Biochemist: The target is a bacterial DUF1737 domain-containing protein: MADAPLTYRLLTGPDDHAFCQRVSDAIAEGYVLYGSPSVTSNGGQVIAAQAVVLPGFNATVGSESAQ

The starting antibody Fv is: VH: QVQLVQSGAEVKKPGASVKVSCKASGYTFPDYFIHWVRQAPGQGLEWMGYIAPDSGDTSYHQNFKDRVTMTRDTSISTAYMELSRLRSDDTAVYYCARGEYIGGRKIGMAIWGQGTTVTVSS VL: DIVMSQSPSSLSASVGDRVTITCKSSQSLYSSLSKKELLAWYQQKPGKSPKLLIYWATNRYSGVPDRFSGSGSGTDFTLTISSLQPEDFATYYCQQGLRYTTFGQGTKLEIK

Predicted complex (target, then binder):
């Protein structure tokens, strides 16, 4: 019997290609986005954040696809 | 008991479509991805894609994205895979499998359906 | 796609032998999110669904006999059967789970 998923991760970093790639990699690994991204300033650098969770953590967070 | 039970064997002609069902029981169906994997006679396992049953979101392997549609009906805990424009090289056993986790981390697929044989012949 | 290459494609061995099957990926399978090598091994007997043997490169799944072990990291991975039994006749697949998923082409093990 597999344990239920419990994982929440907040990804943070400069708003650049590397950060976008980290978010894309999380999606490819099987995480889903939780909530909208956020940005802040760190004294002249933009820091972005995006939460990701495992499936089933919050079924209402992911966008519903019309198929 | 966690189980995935698939629909029965299908015989199709080239150009037709097939829709295979995968009924889940013994767990909370929306909490886990359902993967589809096929195996041609004498060949290896070929991943086709997955569906997130809670949202309906899908990801398809590039080899199938123009011909495959994966859906689900959460009210009956059932996932579906439809493959269109069938060719003779689509003859295979088609499996559904549940994505598994331990400690909130992906491990692979421990629960598989029994497989559905689809034969495409003229 | 991450390409998974298994070696050998087939082999024959006797009961009691130590058998080693290798799997090489086109890129590292280490996940910084999971802190694990996202590499699994499966056994499949003719006419049956695959069975999960090893996950995270080295962990035996529940119910898998001790003679099965996994090792490796990064791009190079090994499945070892320390004392081959008659029921181990099967095809073995590695699988990466880092980017969606990909299976190796399989290794057919015949016992003689």
């Amino acid at each position: 019997m597999a344990d239920a998923p419990l994982t929440y991760r907040l990804l943070t970093g400069p708003d650049d290609h590397a950060f976008c790639q980290r978010v894309s990699d999380a999606i490819a690994e099987g995480y889903v986005l939780y909530g909208s991204p956020s940005v802040t300033s760190n004294g002249g650098q933009v820091i972005a954040a995006q939460a990701v969770v495992l499936p089933g953590f919050n079924a209402t967070v992911g966008s519903e696809s019309a198929q | 008991q966690v189980q995935l039970v698939q629909s029965g064997a299908e015989v199709k002609k080239p150009g037709a479509s097939v829709k295979v069902s995968c009924k889940a029981s013994g767990y909370t169906f929306p909490d886990y991805f359902i993967h589809w994997v096929r195996q041609a006679p004498g060949q290896g396992l070929e991943w086709m894609g997955y569906i997130a049953p809670d949202s309906g979101d899908t990801s398809y392997h590039q080899n199938f994205k123009d011909r495959v549609t994966m859906t689900r009906d959460t009210s009956i805990s059932t996932a579906y895979m439809e493959l269109s424009r069938l060719r003779s090289d689509d003859t295979a056993v088609y499996y559904c499998a549940r994505g598994e986790y331990i400690g909130g981390r992906k491990i692979g697929m421990a629960i598989w359906g029994q497989g559905t044989t689809v034969t495409v012949s003229s | 796609d991450i390409v998974m290459s298994q070696s050998p494609s087939s082999l024959s061995a006797s009961v009691g032998d130590r058998v080693t099957i290798t799997c090489k990926s086109s890129q590292s399978l280490y996940s910084s999110l999971s802190k694990k090598e996202l590499l699994a091994w499966y056994q499949q007997k003719p006419g049956k669904s695959p069975k999960l043997l090893i996950y995270w490169a080295t962990n035996r799944y529940s119910g898998v006999p001790d003679r099965f072990s996994g090792s490796g990291s990064g791009t190079d991975f090994t499945l070892t059967i320390s004392s081959l039994q008659p029921e181990d006749f099967a095809t073995y697949y590695c699988q990466q789970g880092l980017r969606y998923t990909t299976f190796g082409q399989g290794t057919k093990l015949e016992i003689k």

All structures and binding outcomes here are computed, not measured.

With each chain numbered sequentially, is the binder predicted to bind better or worse after heavy D54->N/light L33->D?

Structural biologist: Heavy D54 only grazes target G56 and E64. Light L33 nestles against target R9, L11, A26 and Y31, and its backbone hydrogen-bonds to R9. The prediction is worse. The variant has no reliable pose, and either replacement could be responsible, though a charged aspartate seems ill suited to that largely nonpolar patch.

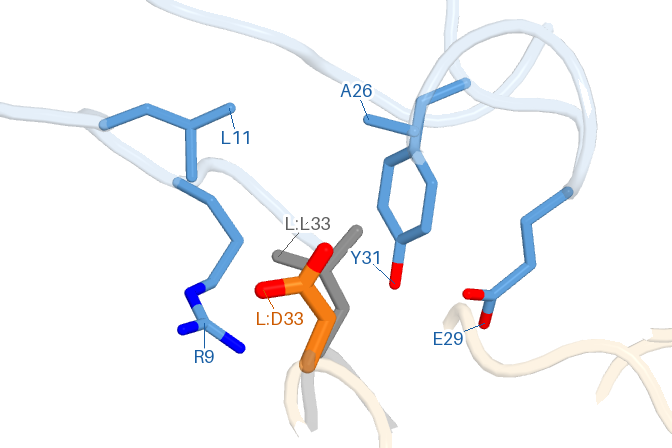
Light L33->D is overlaid on the earlier pose, with the old side chain gray, the new one orange, and target R9, L11, A26, E29 and Y31 blue. In every panel, a dashed line is a polar contact in that particular model; the text counts only contacts that most of the models share.

Biochemist: Is light L33->E on its own an upgrade?

Structural biologist: It takes the same leucine out of the same patch, and is a predicted downgrade. The new contacts are uncertain. Glutamate could in principle pair with target R9, but losing the leucine's hydrophobic packing probably matters more.

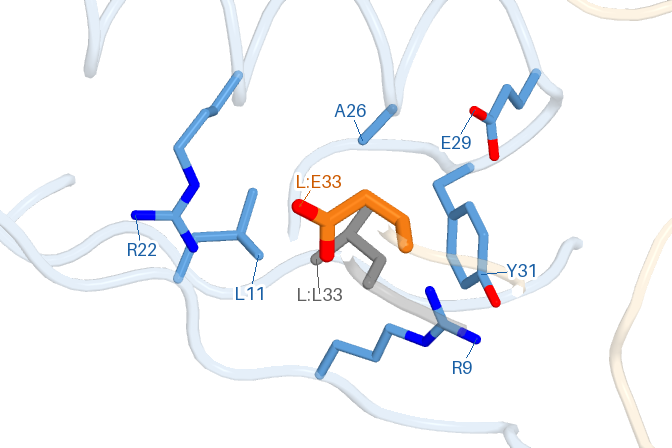
Light L33->E is shown with target R9, L11, R22, A26, E29 and Y31.

Biochemist: Is the binder predicted to attach better after heavy G56->L/light L33->Q?

Structural biologist: Heavy G56 has no stable contact, while light L33 again starts against target L11 and its neighbours. No, it is expected to attach less well. No clear pose emerges. Even an uncharged polar residue may suit that patch poorly, but the glycine replacement could also contribute.

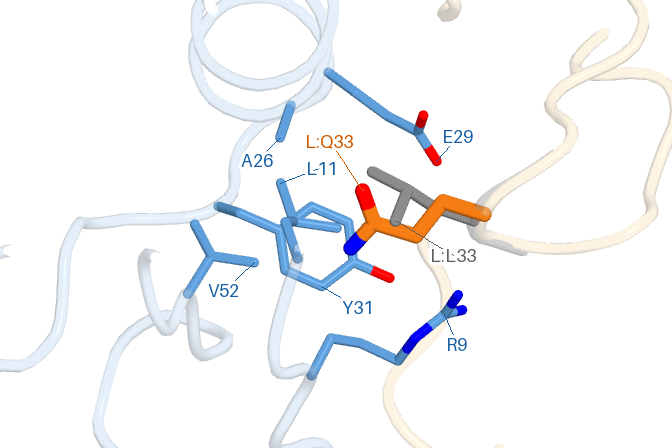
Light L33->Q is overlaid on the earlier pose near target R9, L11, A26, Y31 and V52.

Biochemist: Categorise the predicted effect of heavy E100->Y: affinity-enhancing, affinity-reducing or affinity-neutral.

Structural biologist: This CDR-H3 glutamate just brushes target A2. The replacement is computed to be affinity-reducing. The tyrosine cannot be placed with confidence, and so faint an original contact does not explain the loss.

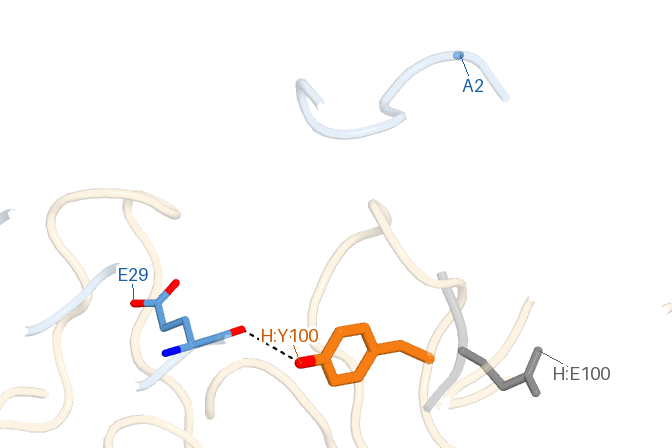
Heavy E100->Y is shown with target A2 and E29.

Biochemist: Would modelled binding be better or worse after light S34->K?

Structural biologist: This CDR-L1 serine hydrogen-bonds to target E29. Worse, according to the prediction. Lysine might seem a natural partner for glutamate, but it yields no dependable pose. I suspect the site needs a short hydroxyl at the right distance more than an opposite charge.

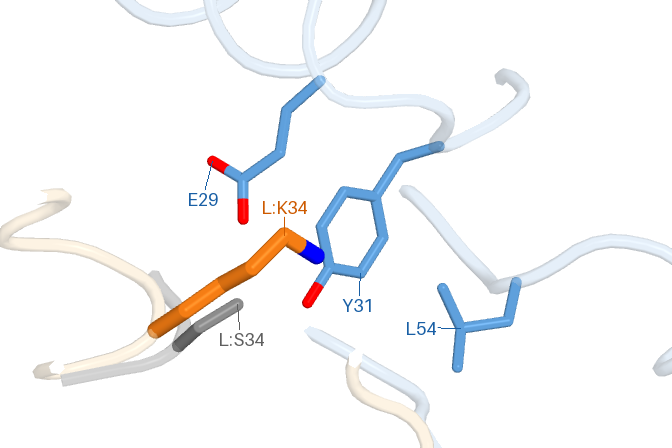
Light S34->K is overlaid on the earlier pose beside target E29, Y31 and L54.

Biochemist: Is heavy F33->Q an upgrade?

Structural biologist: The CDR-H1 phenylalanine hardly reaches target P55. This is more of a predicted sidegrade. The glutamine's position is unresolved, but the ring seems to contribute little in this design.

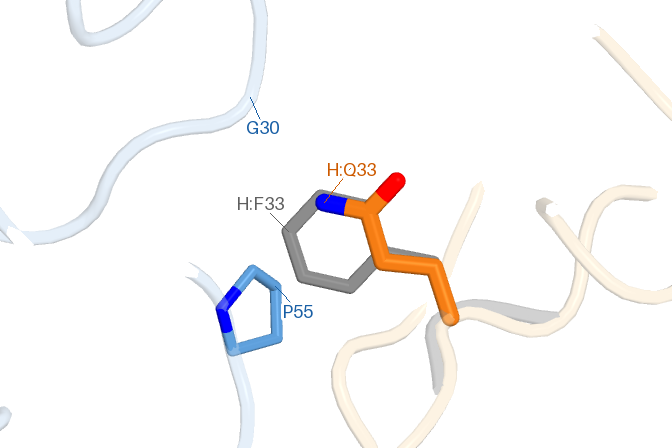
Heavy F33->Q is overlaid on the earlier pose near target G30 and P55.

Biochemist: Is the binder expected to attach better with heavy Y101->I?

Structural biologist: This CDR-H3 tyrosine rests on target P5. No, modelled attachment is about as before, so the starting sequence remains the working design. Isoleucine may offer comparable nonpolar packing, although the pose is too uncertain to tell.

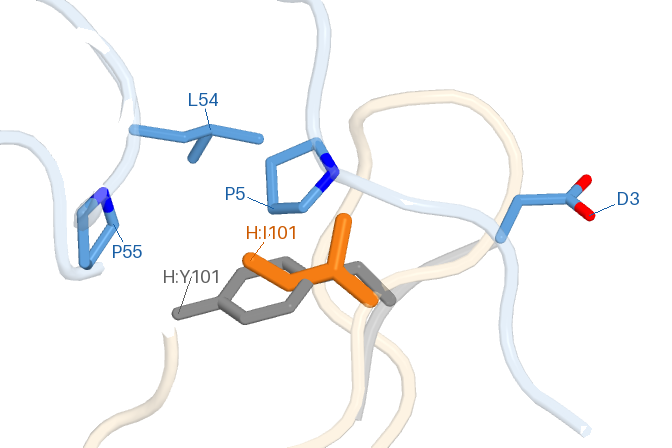
Heavy Y101->I is overlaid on the earlier pose with target D3, P5, L54 and P55.

Biochemist: How would you categorise heavy D57->H?

Structural biologist: The CDR-H2 aspartate hydrogen-bonds to target S65, near the C-terminus. The replacement is predicted to be affinity-enhancing and enters the working design. Histidine lies against target P55 instead, and heavy Y101 gains a backbone-to-backbone hydrogen bond with target D3. A flat ring stacks well on proline, which may anchor the binder better than a bond to the target's tail.

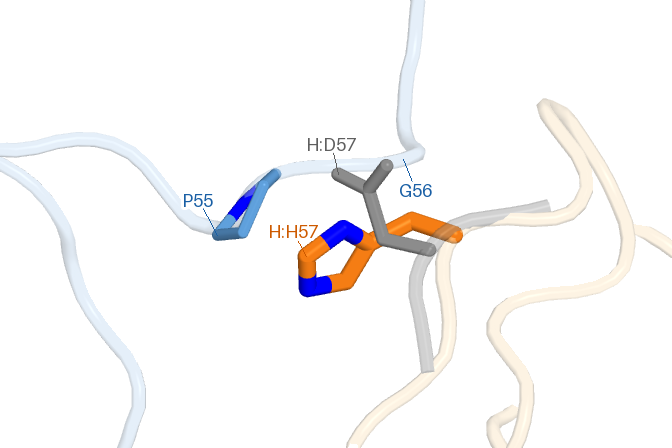
Heavy D57->H is shown by target P55 and G56, with the old binder overlaid on the new pose.

Biochemist: Is that design predicted to bind better or worse after heavy D54->N/light Y61->E?

Structural biologist: Heavy D54 now presses against target F57 and hydrogen-bonds to the backbone of target N58. Light Y61, in CDR-L2, has no lasting contact. Predicted binding is far worse, so both replacements are dropped. There is no trustworthy new pose. Asparagine may accept that hydrogen bond less well, but this round cannot separate that from the new charge on the light chain.

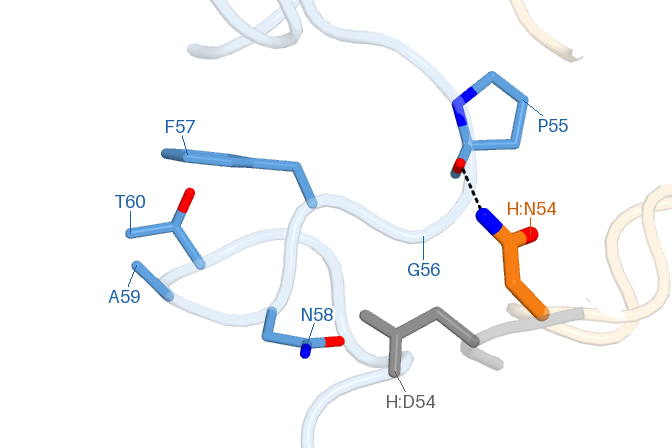
Heavy D54->N is shown beside target residues P55 through T60.

Biochemist: Is heavy A52->H an upgrade?

Structural biologist: This small CDR-H2 residue sits against target G56 and F57. No, it is a computed downgrade. The histidine's contacts are unclear, but its ring is plausibly too bulky where the two loops come so close.

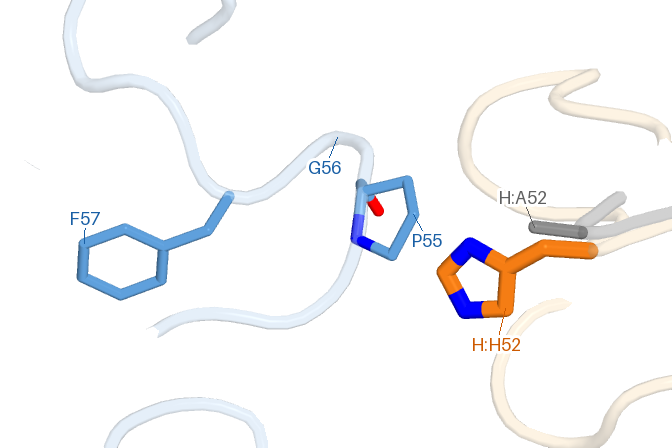
Heavy A52->H is shown with target P55, G56 and F57.

Biochemist: Is the binder expected to attach better after light R99->F?

Structural biologist: The CDR-L3 arginine only skims target A28. Yes, it is predicted to attach better, and the working design takes the replacement. Phenylalanine packs against that helical alanine, whose methyl group probably suits a nonpolar ring better than a flexible, charged side chain.

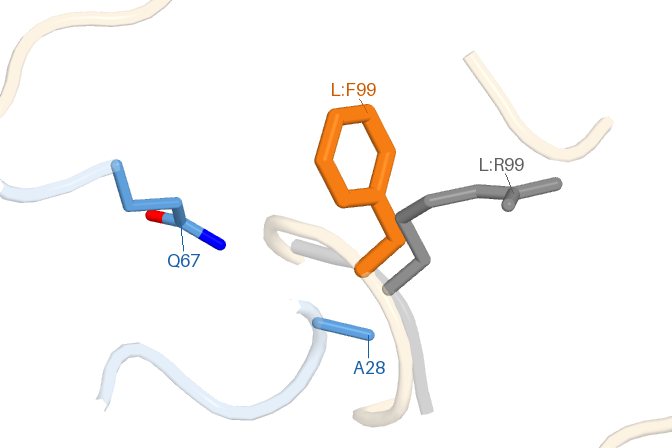
Light R99->F is shown with target A28 and Q67.

Biochemist: Which category does light S34->A fall into?

Structural biologist: The serine still hydrogen-bonds to target E29. The replacement is predicted to be strongly affinity-reducing, so serine stays. Alanine makes no stable contact, and neighbouring light L33 loses its packing against target D25. Since both lysine and alanine fare worse, the hydroxyl itself likely matters, perhaps also helping to seat the loop.

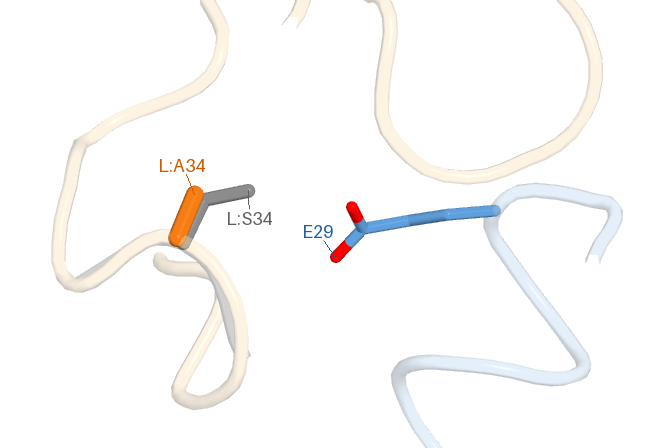
Light S34->A is shown beside target E29.

Biochemist: Would predicted binding be better or worse after heavy P30->T?

Structural biologist: The CDR-H1 proline makes only glancing contact with target F57. Modelled binding is better, and threonine is carried forward. It touches F57 just as lightly. Elsewhere, light F99 gains a backbone-to-backbone hydrogen bond with target A28, while heavy A52 loses its packing against target F57. Local contacts don't explain the gain; removing proline's constraint may let the binder settle differently.

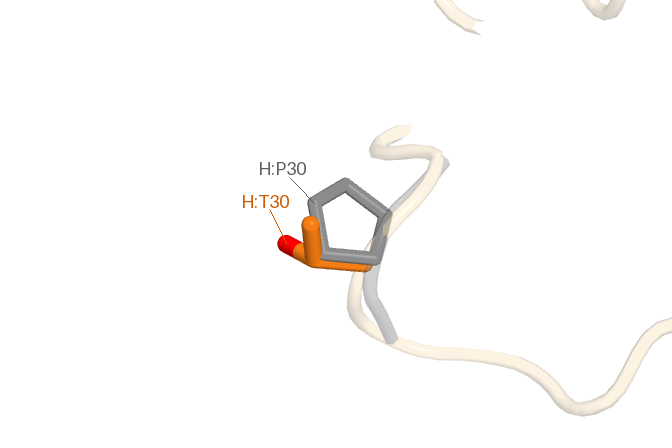
Heavy P30->T is shown with no target residue near enough to be drawn.

Biochemist: Is heavy G103->Y an upgrade?

Structural biologist: This CDR-H3 glycine has no consistent target contact. It is a predicted sidegrade, and the working design keeps glycine. The tyrosine hydrogen-bonds to target D3 through its backbone, so the ring itself appears to add little.

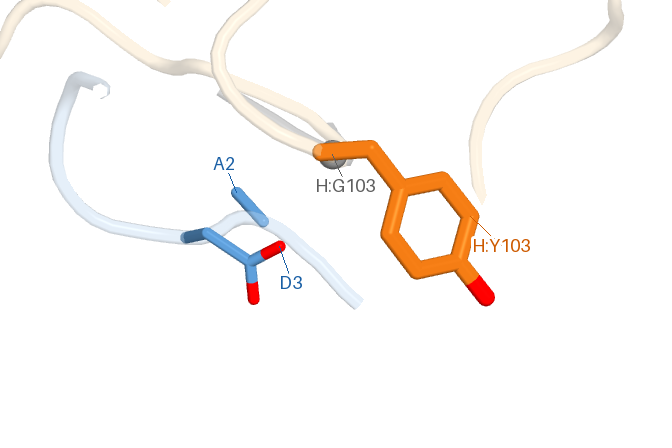
Heavy G103->Y is shown with target A2 and D3.

Biochemist: Is the binder predicted to attach better with heavy Y101->M?

Structural biologist: The tyrosine now lies across target A4 and P5. No, it is expected to attach far less well, so tyrosine stays. Methionine keeps only P5, although heavy D31 picks up target A4. Isoleucine was tolerated earlier, so a ring is not always required. Perhaps tyrosine matters more now that it covers both residues, or methionine is too flexible.

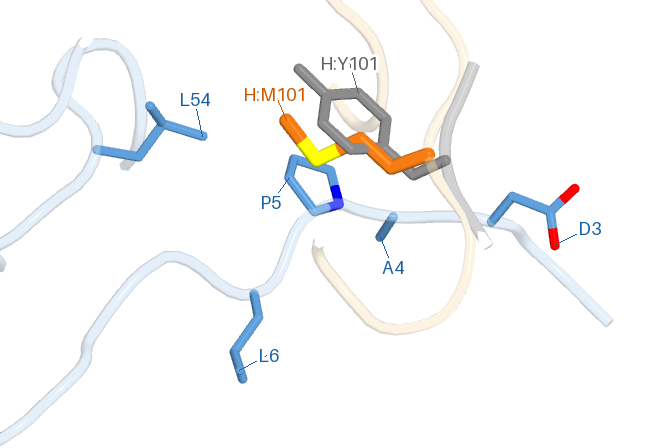
Heavy Y101->M is shown with target D3, A4, P5, L6 and L54.

Biochemist: Categorise light L33->F/light L98->Y.

Structural biologist: Light L33 contacts target R9, L11, D25, A26, E29 and Y31, while light L98, in CDR-L3, scarcely meets target A28 and E29. The pair is computed to be affinity-enhancing, and both are kept. Light F33 retains the leucine's contacts, reaches target V52 and makes a backbone hydrogen bond to target R9. Light Y98 settles onto target A28 and E29, though heavy K106 loses its hydrogen bond to the E29 backbone. Larger rings probably fill these surfaces more fully, but neither can be credited alone.

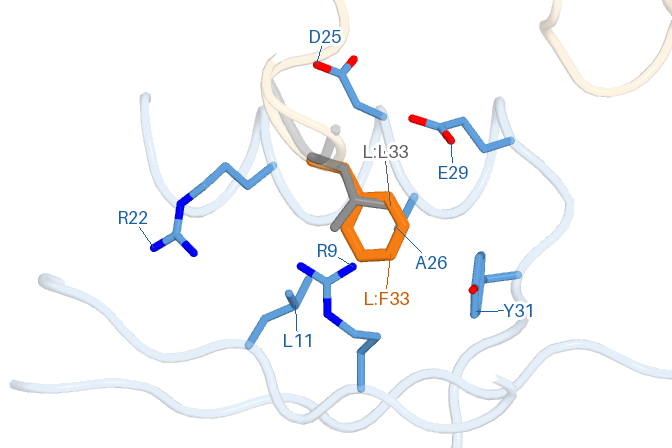
Light L33->F is shown with target R9, L11, R22, D25, A26, E29 and Y31.

Biochemist: Which design is best overall?

Structural biologist: The one combining heavy P30->T/D57->H with light L33->F/L98->Y/R99->F. It has a confidently modelled interface and is predicted to bind far better than the start: VH: QVQLVQSGAEVKKPGASVKVSCKASGYTFTDYFIHWVRQAPGQGLEWMGYIAPDSGHTSYHQNFKDRVTMTRDTSISTAYMELSRLRSDDTAVYYCARGEYIGGRKIGMAIWGQGTTVTVSS VL: DIVMSQSPSSLSASVGDRVTITCKSSQSLYSSFSKKELLAWYQQKPGKSPKLLIYWATNRYSGVPDRFSGSGSGTDFTLTISSLQPEDFATYYCQQGYFYTTFGQGTKLEIK

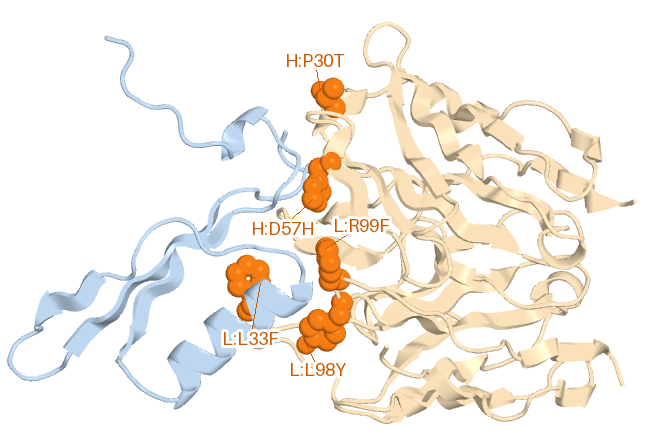
The whole final complex is shown with the target pale blue, the binder pale orange and the side chains that differ from the start as orange spheres.

Biochemist: What does this target want from a binder?

Structural biologist: The predictions favor a grip on three regions. Around the target helix bearing D25 to E29, they favor a large hydrophobic residue at light 33, reaching target L11 and Y31, and an aromatic at light 99, which ends up against target E29 and G30 with its backbone bonded to A28. Light Y98 fits alongside, though it appears only in a paired replacement. Small hydroxyls supply the polar contacts: light S31 and S34 to target E29, and light S32 to target D25.

Along the target loop from L54 to N58, they favor histidine at heavy 57 and a small residue at heavy 52, with heavy D54 and S55 providing hydrogen bonds. Heavy F33 also packs here in the final model, although glutamine was tolerated early on. Threonine is preferred to proline at heavy 30, probably indirectly.

Near the target's N-terminus, they favor heavy Y101 across target A4 and P5, supported by heavy Y32 and a backbone bond from heavy G104 to target L6.

They argue against acidic or polar residues at light 33, losing the hydroxyl at light 34, bulk at heavy 52, tyrosine at heavy 100 and methionine at heavy 101. Heavy D54->N is also suspect, though it is never tested alone.